Student: The target is olivetolic acid cyclase from Cannabis sativa: MAVKHLIILKFKDEITEAQKEEFFKTYVNLVNIIPAMKDVYWGKDVTQKNKEEGYTHIVEVTFESVETIQDYIIHPAHVGFGDVYRSFWEKLLIFDYTPRK

The starting antibody Fv is: VH: EVQLQESGPSLVKPSQTLSLTCSVTGDSITNHYWSWIRKFPGNKLEYMGYISSEGLKSYHPSLKSRISITRDTSKNQHYLQLSSVTTEDTATYYCANGDGFYWGEGTLVTVSA VL: DIVLTQSPATLSVTPGDSVSLSCRASQSVKIGLHWYQQKSHESPRLLIKYAKDSISGIPSRFSGSGSGTDFTLSINSVETEDFGMYFCQQLYTSALTFGGGTKLEIK

A model of the two together, with the target as the first chain:
Amino acid sequence: MAVKHLIILKFKDEITEAQKEEFFKTYVNLVNIIPAMKDVYWGKDVTQKNKEEGYTHIVEVTFESVETIQDYIIHPAHVGFGDVYRSFWEKLLIFDYTPRK
Amino acid sequence: EVQLQESGPSLVKPSQTLSLTCSVTGDSITNHYWSWIRKFPGNKLEYMGYISSEGLKSYHPSLKSRISITRDTSKNQHYLQLSSVTTEDTATYYCANGDGFYWGEGTLVTVSA
Amino acid sequence: DIVLTQSPATLSVTPGDSVSLSCRASQSVKIGLHWYQQKSHESPRLLIKYAKDSISGIPSRFSGSGSGTDFTLSINSVETEDFGMYFCQQLYTSALTFGGGTKLEIK
Repeated sequence: MAVKHLIILKFKDEITEAQKEEFFKTYVNLVNIIPAMKDVYWGKDVTQKNKEEGYTHIVEVTFESVETIQDYIIHPAHVGFGDVYRSFWEKLLIFDYTPRK
Repeated sequence: EVQLQESGPSLVKPSQTLSLTCSVTGDSITNHYWSWIRKFPGNKLEYMGYISSEGLKSYHPSLKSRISITRDTSKNQHYLQLSSVTTEDTATYYCANGDGFYWGEGTLVTVSA
Repeated sequence: DIVLTQSPATLSVTPGDSVSLSCRASQSVKIGLHWYQQKSHESPRLLIKYAKDSISGIPSRFSGSGSGTDFTLSINSVETEDFGMYFCQQLYTSALTFGGGTKLEIK
């Protein structure tokens, strides 16, 4: 069953818009490197209903199953992405779910 | 300046455990994932496995039953153990950061009776 | 495991020549391929990551191309310091593998 992997994040205050653009461009390109990743979308919070929580951006990744998320987690390109870019975010919220109608 | 140096015995007897240390200076081992690679006689390279910046481990399936990669963040070191060695494990062993941008100098380990 | 076949096994050239080194994968690795150089008595050095991405400190005469199963490392105007071994490495699957190498030697 397909699984959606959501990453809701707040960047540190010193991170520039150019750096955020690099972050997402590099993350999206992982779909070309990591077999488990099927789709990637990202965006900025457009309604800001919870802006006091500080989160501003979301990433959505599609996986074929929960098991393939583990393959992504341990993949060298994902691990390497984290090594370069974890200093960009202040905090993350991660949520994995199987879509229902 | 990031530098890596392998250390350990240059001679190991068959059936014993090969143990190597990678000492890292110039950066914290918690900032990168770290790999072990070996080069056999005849210029054949084999990727052995890695330990992530968070301590997660991934090993090449051909070695999974014999390999262990660990670390000590207080010493800024990571370690390779390969059990039940044979003469076919004779190789030059390298540690490297995950992207392969920094490599150690390599250490030759000979497995011989 | 994904097998990477490098050709030719040995390439003899005169300094100043331009050359191409081939790496073919047994199945698609998309862009998950790196190129390394290893000179005699030295550690490997990363030249190109993810098929075509440049590395800081690597001379611009090195470039990479390809995707899927067929990859090329190009050296424009070979210099005497470029002789040595060249390896490709795939990191598309968790069972990372290297090619057998191409030896670049003086003619």

Tutor: Every structure and binding outcome here is predicted, not measured.

Student: Numbering sequentially along each chain, round one changes heavy-chain (HC) serine 52 to histidine and light-chain (LC) tyrosine 92 to leucine. Ser52 grazes target Val79; Tyr92 packs against target Ile33 and Pro35, its backbone hydrogen-bonding to His75. Does the modelled complex tighten or loosen?

Tutor: It loosens greatly, with no reliable pose. Losing the aromatic ring may matter, but the mutations can't be separated.

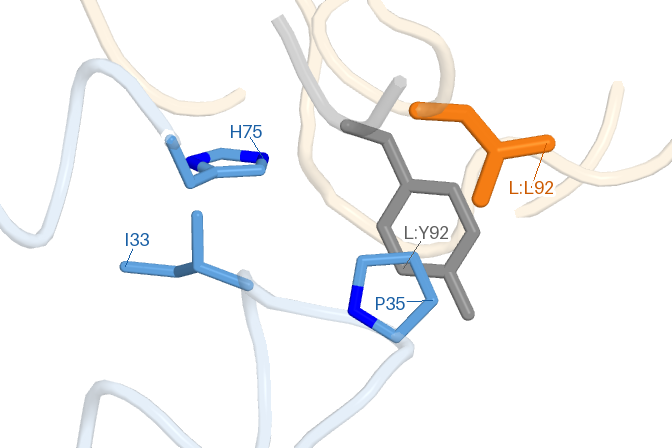
LC tyrosine 92 to leucine by target Ile33, Pro35 and His75, with the old side chain gray, the new orange and target residues blue. Throughout, dashed lines are the polar contacts of just the one model drawn; the text follows the consensus of the predictions, so the two can differ.

Student: Next come HC tyrosine 50 to phenylalanine, HC serine 53 to proline and LC lysine 30 to isoleucine. On the target, Tyr50 hydrogen-bonds to Ile74's backbone and touches Pro76 and Val79, Ser53 bonds to Asp83 and Arg86, and Lys30 meets Asn32. Does predicted binding improve?

Tutor: No, it declines sharply, leaving no trustworthy pose. Removing two hydrogen-bonding hydroxyls could contribute.

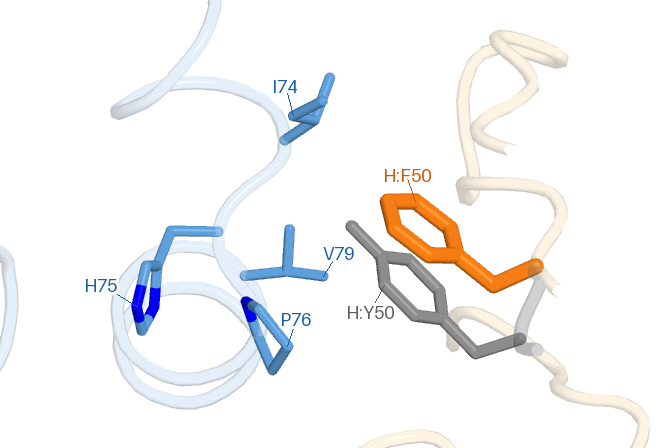
HC tyrosine 50 to phenylalanine near target Ile74, Pro76 and Val79.

Student: HC Thr30 brushes target Arg86. Is threonine 30 to serine a poorer predicted binder?

Tutor: No, an equivalent one, despite a new backbone hydrogen bond to Arg86. The methyl seems dispensable.

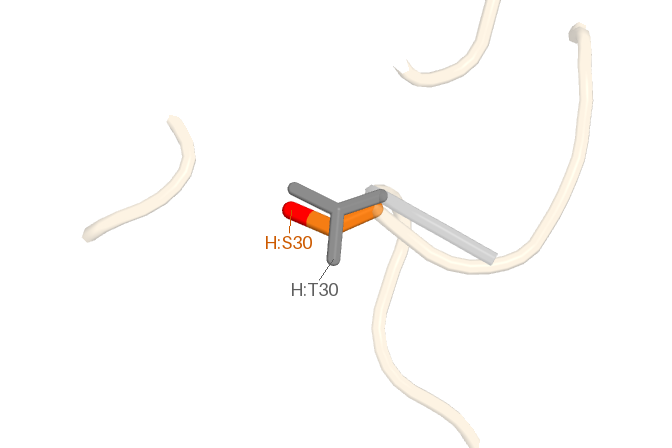
HC threonine 30 to serine, with no target residue close enough to draw.

Student: HC Tyr33 covers target Pro76, Val79 and Gly80, its backbone bonding to Asp83. How would tyrosine 33 to histidine change the interaction?

Tutor: It likely wouldn't change its strength. Histidine keeps Val79 and the backbone bond, and an added Asp83 hydrogen bond may offset the lost packing. Tyrosine stays.

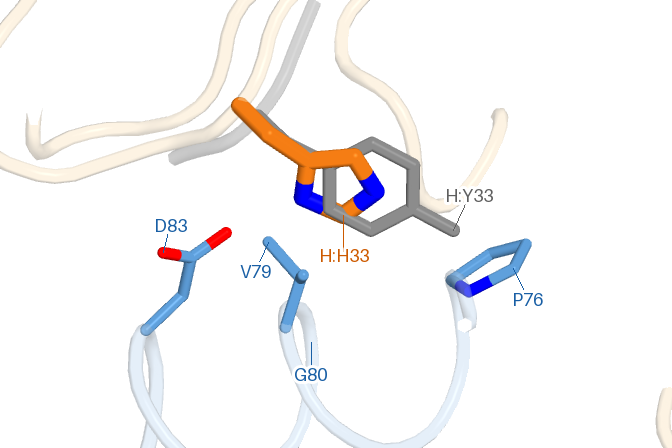
HC tyrosine 33 to histidine by target Pro76, Val79, Gly80 and Asp83.

Student: I only want predicted gains. Does combining HC tyrosine 33 to glycine, HC tyrosine 50 to glutamine and LC tyrosine 50 to aspartate qualify? That last tyrosine rests on target Ile33.

Tutor: It doesn't; modelled binding plummets, without a credible pose. Removing three rings probably strips too much nonpolar contact.

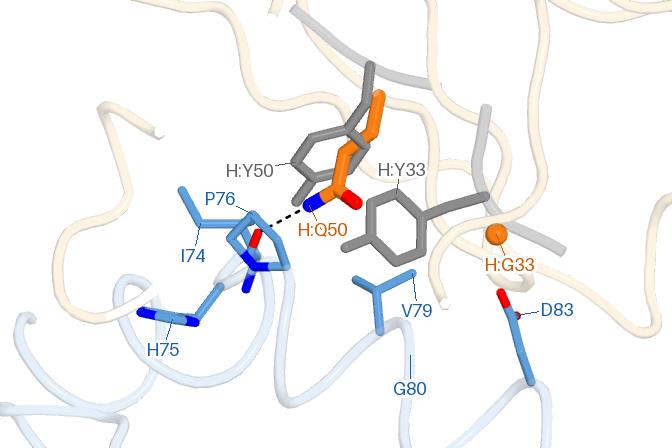
HC tyrosine 50 to glutamine and tyrosine 33 to glycine near target Ile74, Pro76, Val79 and Asp83.

Student: LC Leu91's backbone hydrogen-bonds to target His75. Does leucine 91 to aspartate tighten or loosen the modelled complex?

Tutor: It loosens it drastically, and no dependable pose emerges. A charge probably sits badly near the target's nonpolar Ile33 and Pro76.

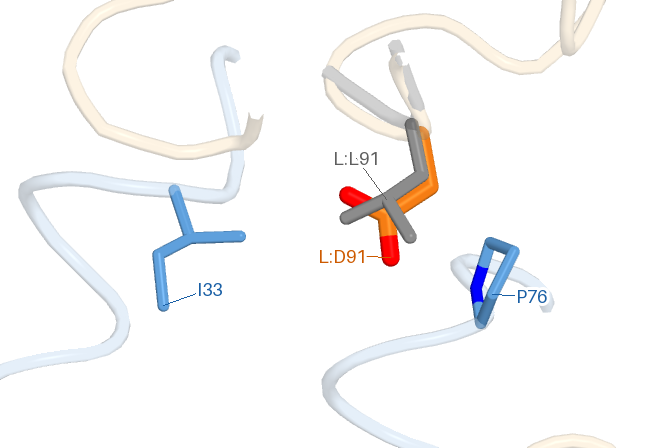
LC leucine 91 to aspartate, laid onto the earlier pose, near target Ile33 and Pro76.

Student: Consider HC asparagine 31 to arginine with LC isoleucine 31 to glutamine. The asparagine skims target Asp83 and Arg86; the isoleucine contacts target Asn32 and Ile33. Does predicted binding improve?

Tutor: Yes, and this becomes the current lead. Arg31 still only skims. Gln31 gives up Ile33 but keeps Asn32, adding a backbone-to-backbone hydrogen bond there, while LC Tyr50 gains target Ala77. The loop may sit better, though neither mutation is tested alone.

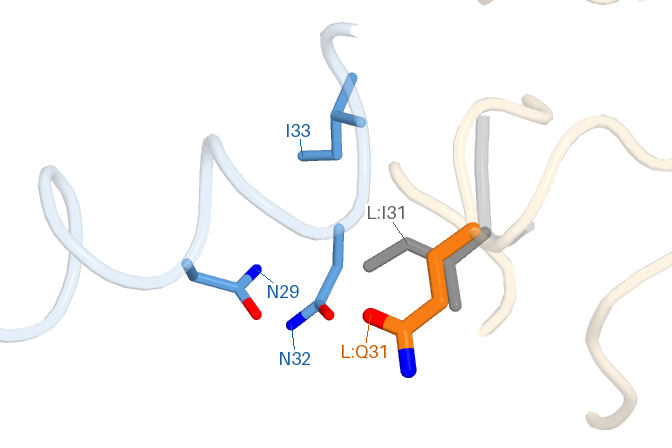
LC isoleucine 31 to glutamine by target Asn29, Asn32 and Ile33.

Student: LC Tyr50 now touches target Ile33 and Ala77. Is tyrosine 50 to tryptophan a poorer predicted binder than the current lead?

Tutor: Yes, much poorer. Tryptophan keeps both contacts, but HC Tyr50 loses target Val79. The bulkier ring may shift the fit.

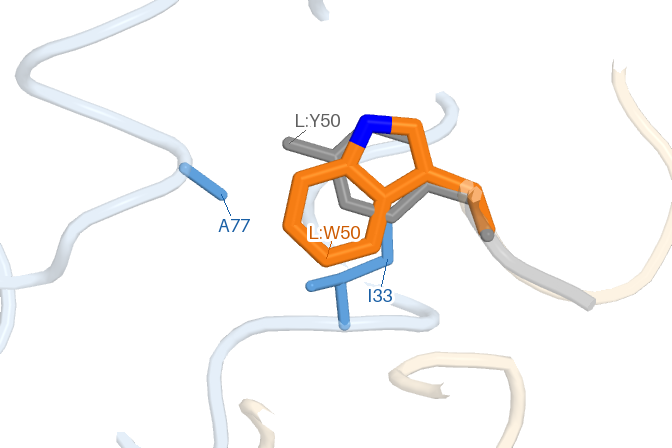
LC tyrosine 50 to tryptophan by target Ile33 and Ala77.

Student: HC Ser58 grazes target Ile74, and HC Phe101 has no stable target contact. What would serine 58 to valine plus phenylalanine 101 to aspartate do?

Tutor: They would be expected to weaken binding. The contacts stay the same, so they don't explain it.

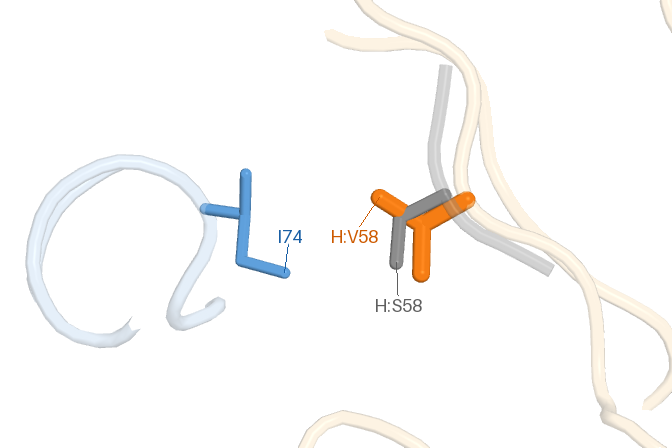
HC serine 58 to valine near target Ile74.

Student: LC Gly32 lightly touches target Asn32 and Ile33. Does glycine 32 to alanine qualify as a gain?

Tutor: It qualifies; predicted binding rises, making it the current lead. Alanine packs against Ile33, its methyl plausibly filling a small gap. LC Lys30 gains a hydrogen bond to target Val31's backbone, although LC Tyr92 loses Ile33.

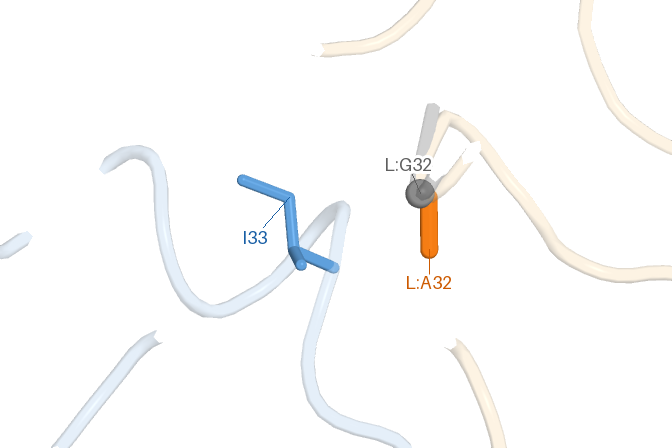
LC glycine 32 to alanine beside target Ile33.

Student: Take HC histidine 32 to arginine, LC lysine 30 to arginine and LC alanine 95 to proline. His32 brushes target Asp83, Lys30 engages target Val31 and Asn32, and Ala95 has no lasting contact. Is the modelled complex tighter or looser?

Tutor: Tighter, so all three join the current lead. Arg32 brushes Asp83 and Arg86, Pro95 stays clear, and Arg30 keeps lysine's contacts while nearing the target's like-charged Lys38. LC Tyr92 regains Ile33; HC Ser53 loses its Asp83 bond. Proline might stiffen its loop, but the contacts offer no clear explanation.

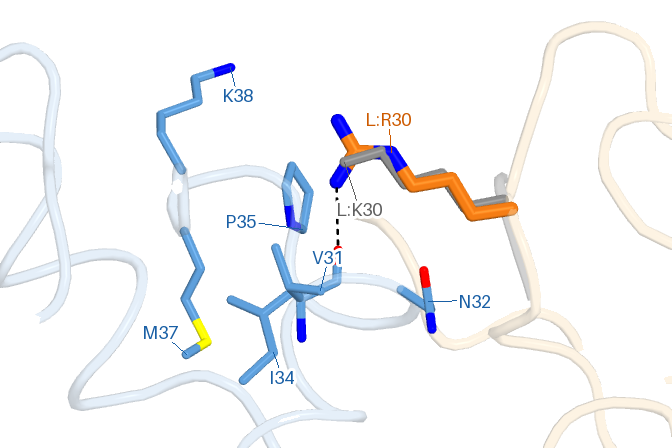
LC lysine 30 to arginine near target Val31, Asn32 and Lys38.

Student: Does predicted binding improve with HC glycine 55 to aspartate, at a position without steady contact, plus LC arginine 30 to lysine, by target Val31, Asn32 and Lys38?

Tutor: No, it is on a par, so neither is kept. Asp55 stays off the target. Lysine holds Val31 and Asn32 without crowding Lys38, and HC Ser53 recovers its Asp83 bond, to no net benefit.

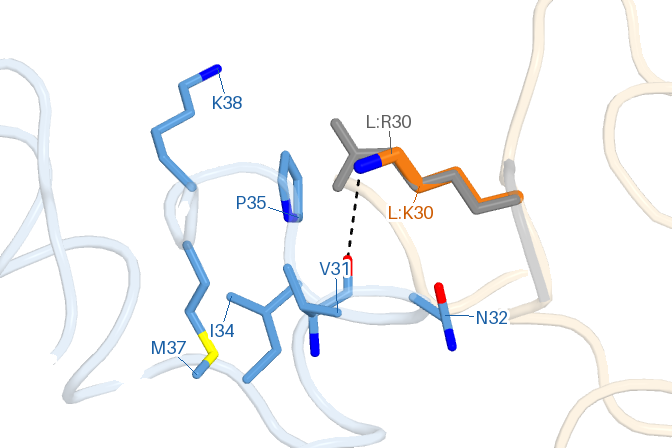
LC arginine 30 to lysine near target Val31, Asn32 and Lys38.

Student: Is LC arginine 30 to lysine alone a poorer predicted binder?

Tutor: No, an equivalent one, again holding Val31 and Asn32. Arginine stays, but the earlier gain probably owes more to HC Arg32, LC Pro95 or both.

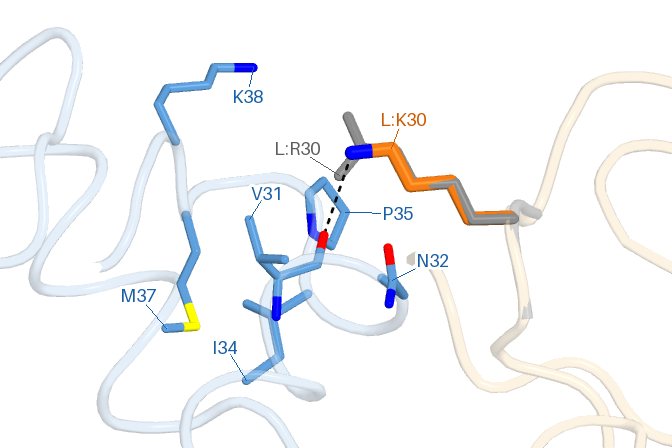
LC arginine 30 to lysine alone, by target Val31, Asn32 and Lys38.

Student: How would HC phenylalanine 101 to tyrosine, at a position off the target, change the interaction?

Tutor: The prediction is essentially unchanged. Tyrosine makes no steady contact either, so its hydroxyl apparently adds nothing. Phenylalanine stays.

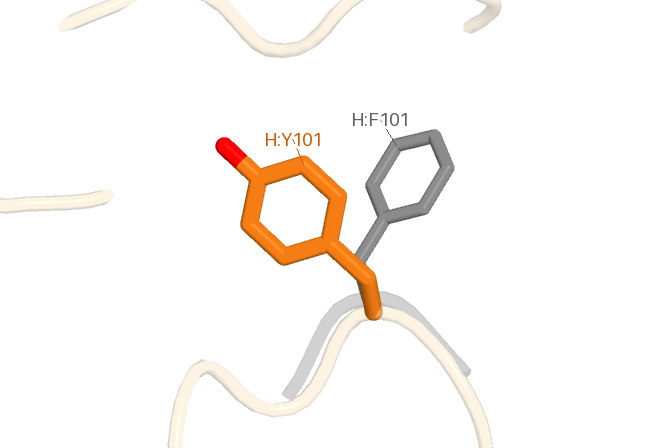
HC phenylalanine 101 to tyrosine, with no target residue near enough to show.

Student: HC Tyr50 holds target Ile74's backbone and Val79, while LC Thr93 grazes target Pro35. Does tyrosine 50 to isoleucine with threonine 93 to leucine qualify as a gain?

Tutor: It doesn't; predicted binding falls steeply. Leu93 packs against Pro35, but Ile50 loses hold of the target, HC Tyr33 loses Gly80 and HC Leu56 loses Ile74. Isoleucine's shorter reach and missing hydroxyl are plausible causes.

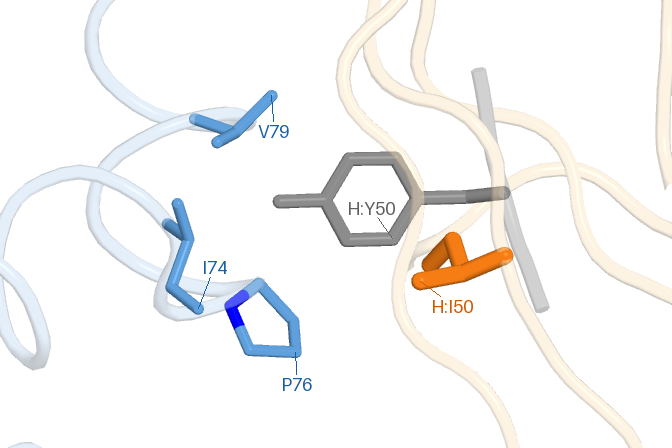
HC tyrosine 50 to isoleucine near target Ile74, Pro76 and Val79.

Student: HC Tyr33 still contacts target Pro76, Val79, Gly80 and Asp83. Does tyrosine 33 to leucine tighten or loosen the modelled complex?

Tutor: It loosens it greatly. Leucine keeps Pro76 and Val79 but loses Gly80 and the Asp83 bond, and HC Tyr50 slips off Val79. Since histidine is tolerated, this spot seems to want a flat ring with a polar group.

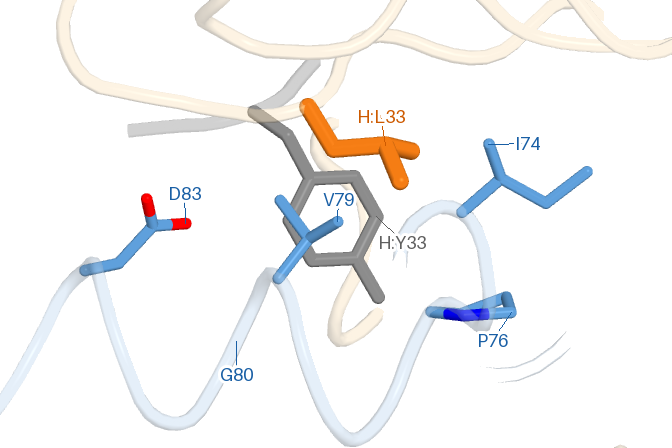
HC tyrosine 33 to leucine by target Pro76, Val79, Gly80 and Asp83.

Student: Now HC tyrosine 50 to asparagine, LC tyrosine 50 to arginine and LC tyrosine 92 to phenylalanine. Respectively, they touch target Ile74 and Val79; Ile33 and Ala77; and Ile33, Pro35 and His75. Does predicted binding improve?

Tutor: No, it declines heavily, with no convincing pose. Replacing two rings with polar side chains may be responsible; Phe92 can't be judged separately.

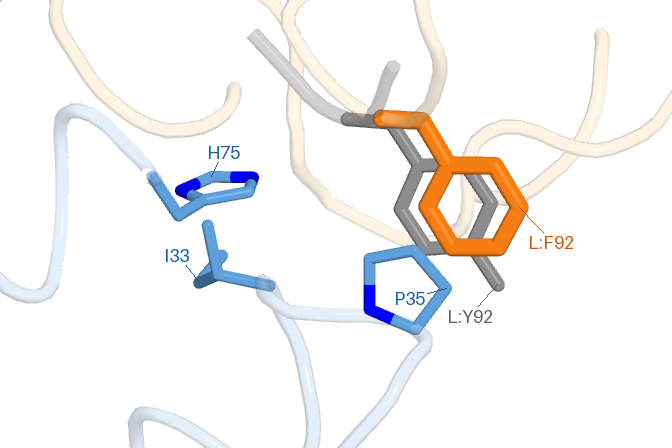
LC tyrosine 92 to phenylalanine near target Ile33, Pro35 and His75.

Student: LC Ala32 touches target Ile33, and LC Leu91's backbone bonds to target His75. Is alanine 32 to serine with leucine 91 to histidine a poorer predicted binder?

Tutor: Yes, far poorer, and the pose is uncertain. Both add polarity by a nonpolar patch, echoing aspartate at 91, though either could be responsible.

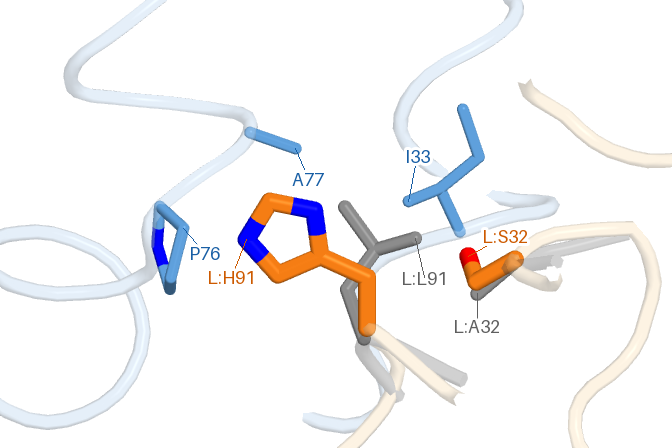
LC leucine 91 to histidine and alanine 32 to serine near target Ile33, Pro76 and Ala77.

Student: Which design is best overall, and what does this target want?

Tutor: The best carries HC Arg31 and Arg32 with LC Arg30, Gln31, Ala32 and Pro95, and is predicted to bind far better than the start: VH: EVQLQESGPSLVKPSQTLSLTCSVTGDSITRRYWSWIRKFPGNKLEYMGYISSEGLKSYHPSLKSRISITRDTSKNQHYLQLSSVTTEDTATYYCANGDGFYWGEGTLVTVSA VL: DIVLTQSPATLSVTPGDSVSLSCRASQSVRQALHWYQQKSHESPRLLIKYAKDSISGIPSRFSGSGSGTDFTLSINSVETEDFGMYFCQQLYTSPLTFGGGTKLEIK

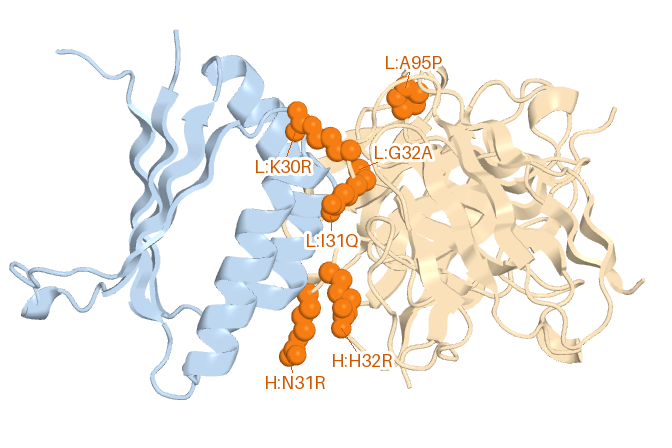
The final complex, target pale blue and binder pale orange, with side chains differing from the start as orange spheres.

Tutor: The predictions favor rings and nonpolar side chains over the target's hydrophobic patches, edged by hydrogen bonds. HC 33 suits tyrosine or histidine by target Val79 and Asp83. HC Tyr50 and Leu56 meet target Ile74, and every variant replacing that tyrosine fares much worse, though always alongside other mutations.

Around target Ile33, they favor small LC Ala32 and aromatic LC Tyr50 and Tyr92, with LC Leu91's backbone bonding to His75 and LC Leu96 against Pro76. At the polar rim, LC 30 takes lysine or arginine, while the backbones of LC Gln31 and HC Arg31 bond to target Asn32 and Arg86 respectively. The predictions argue against charge at LC 91, tryptophan at LC 50, leucine at HC 33 and removing several interface tyrosines at once.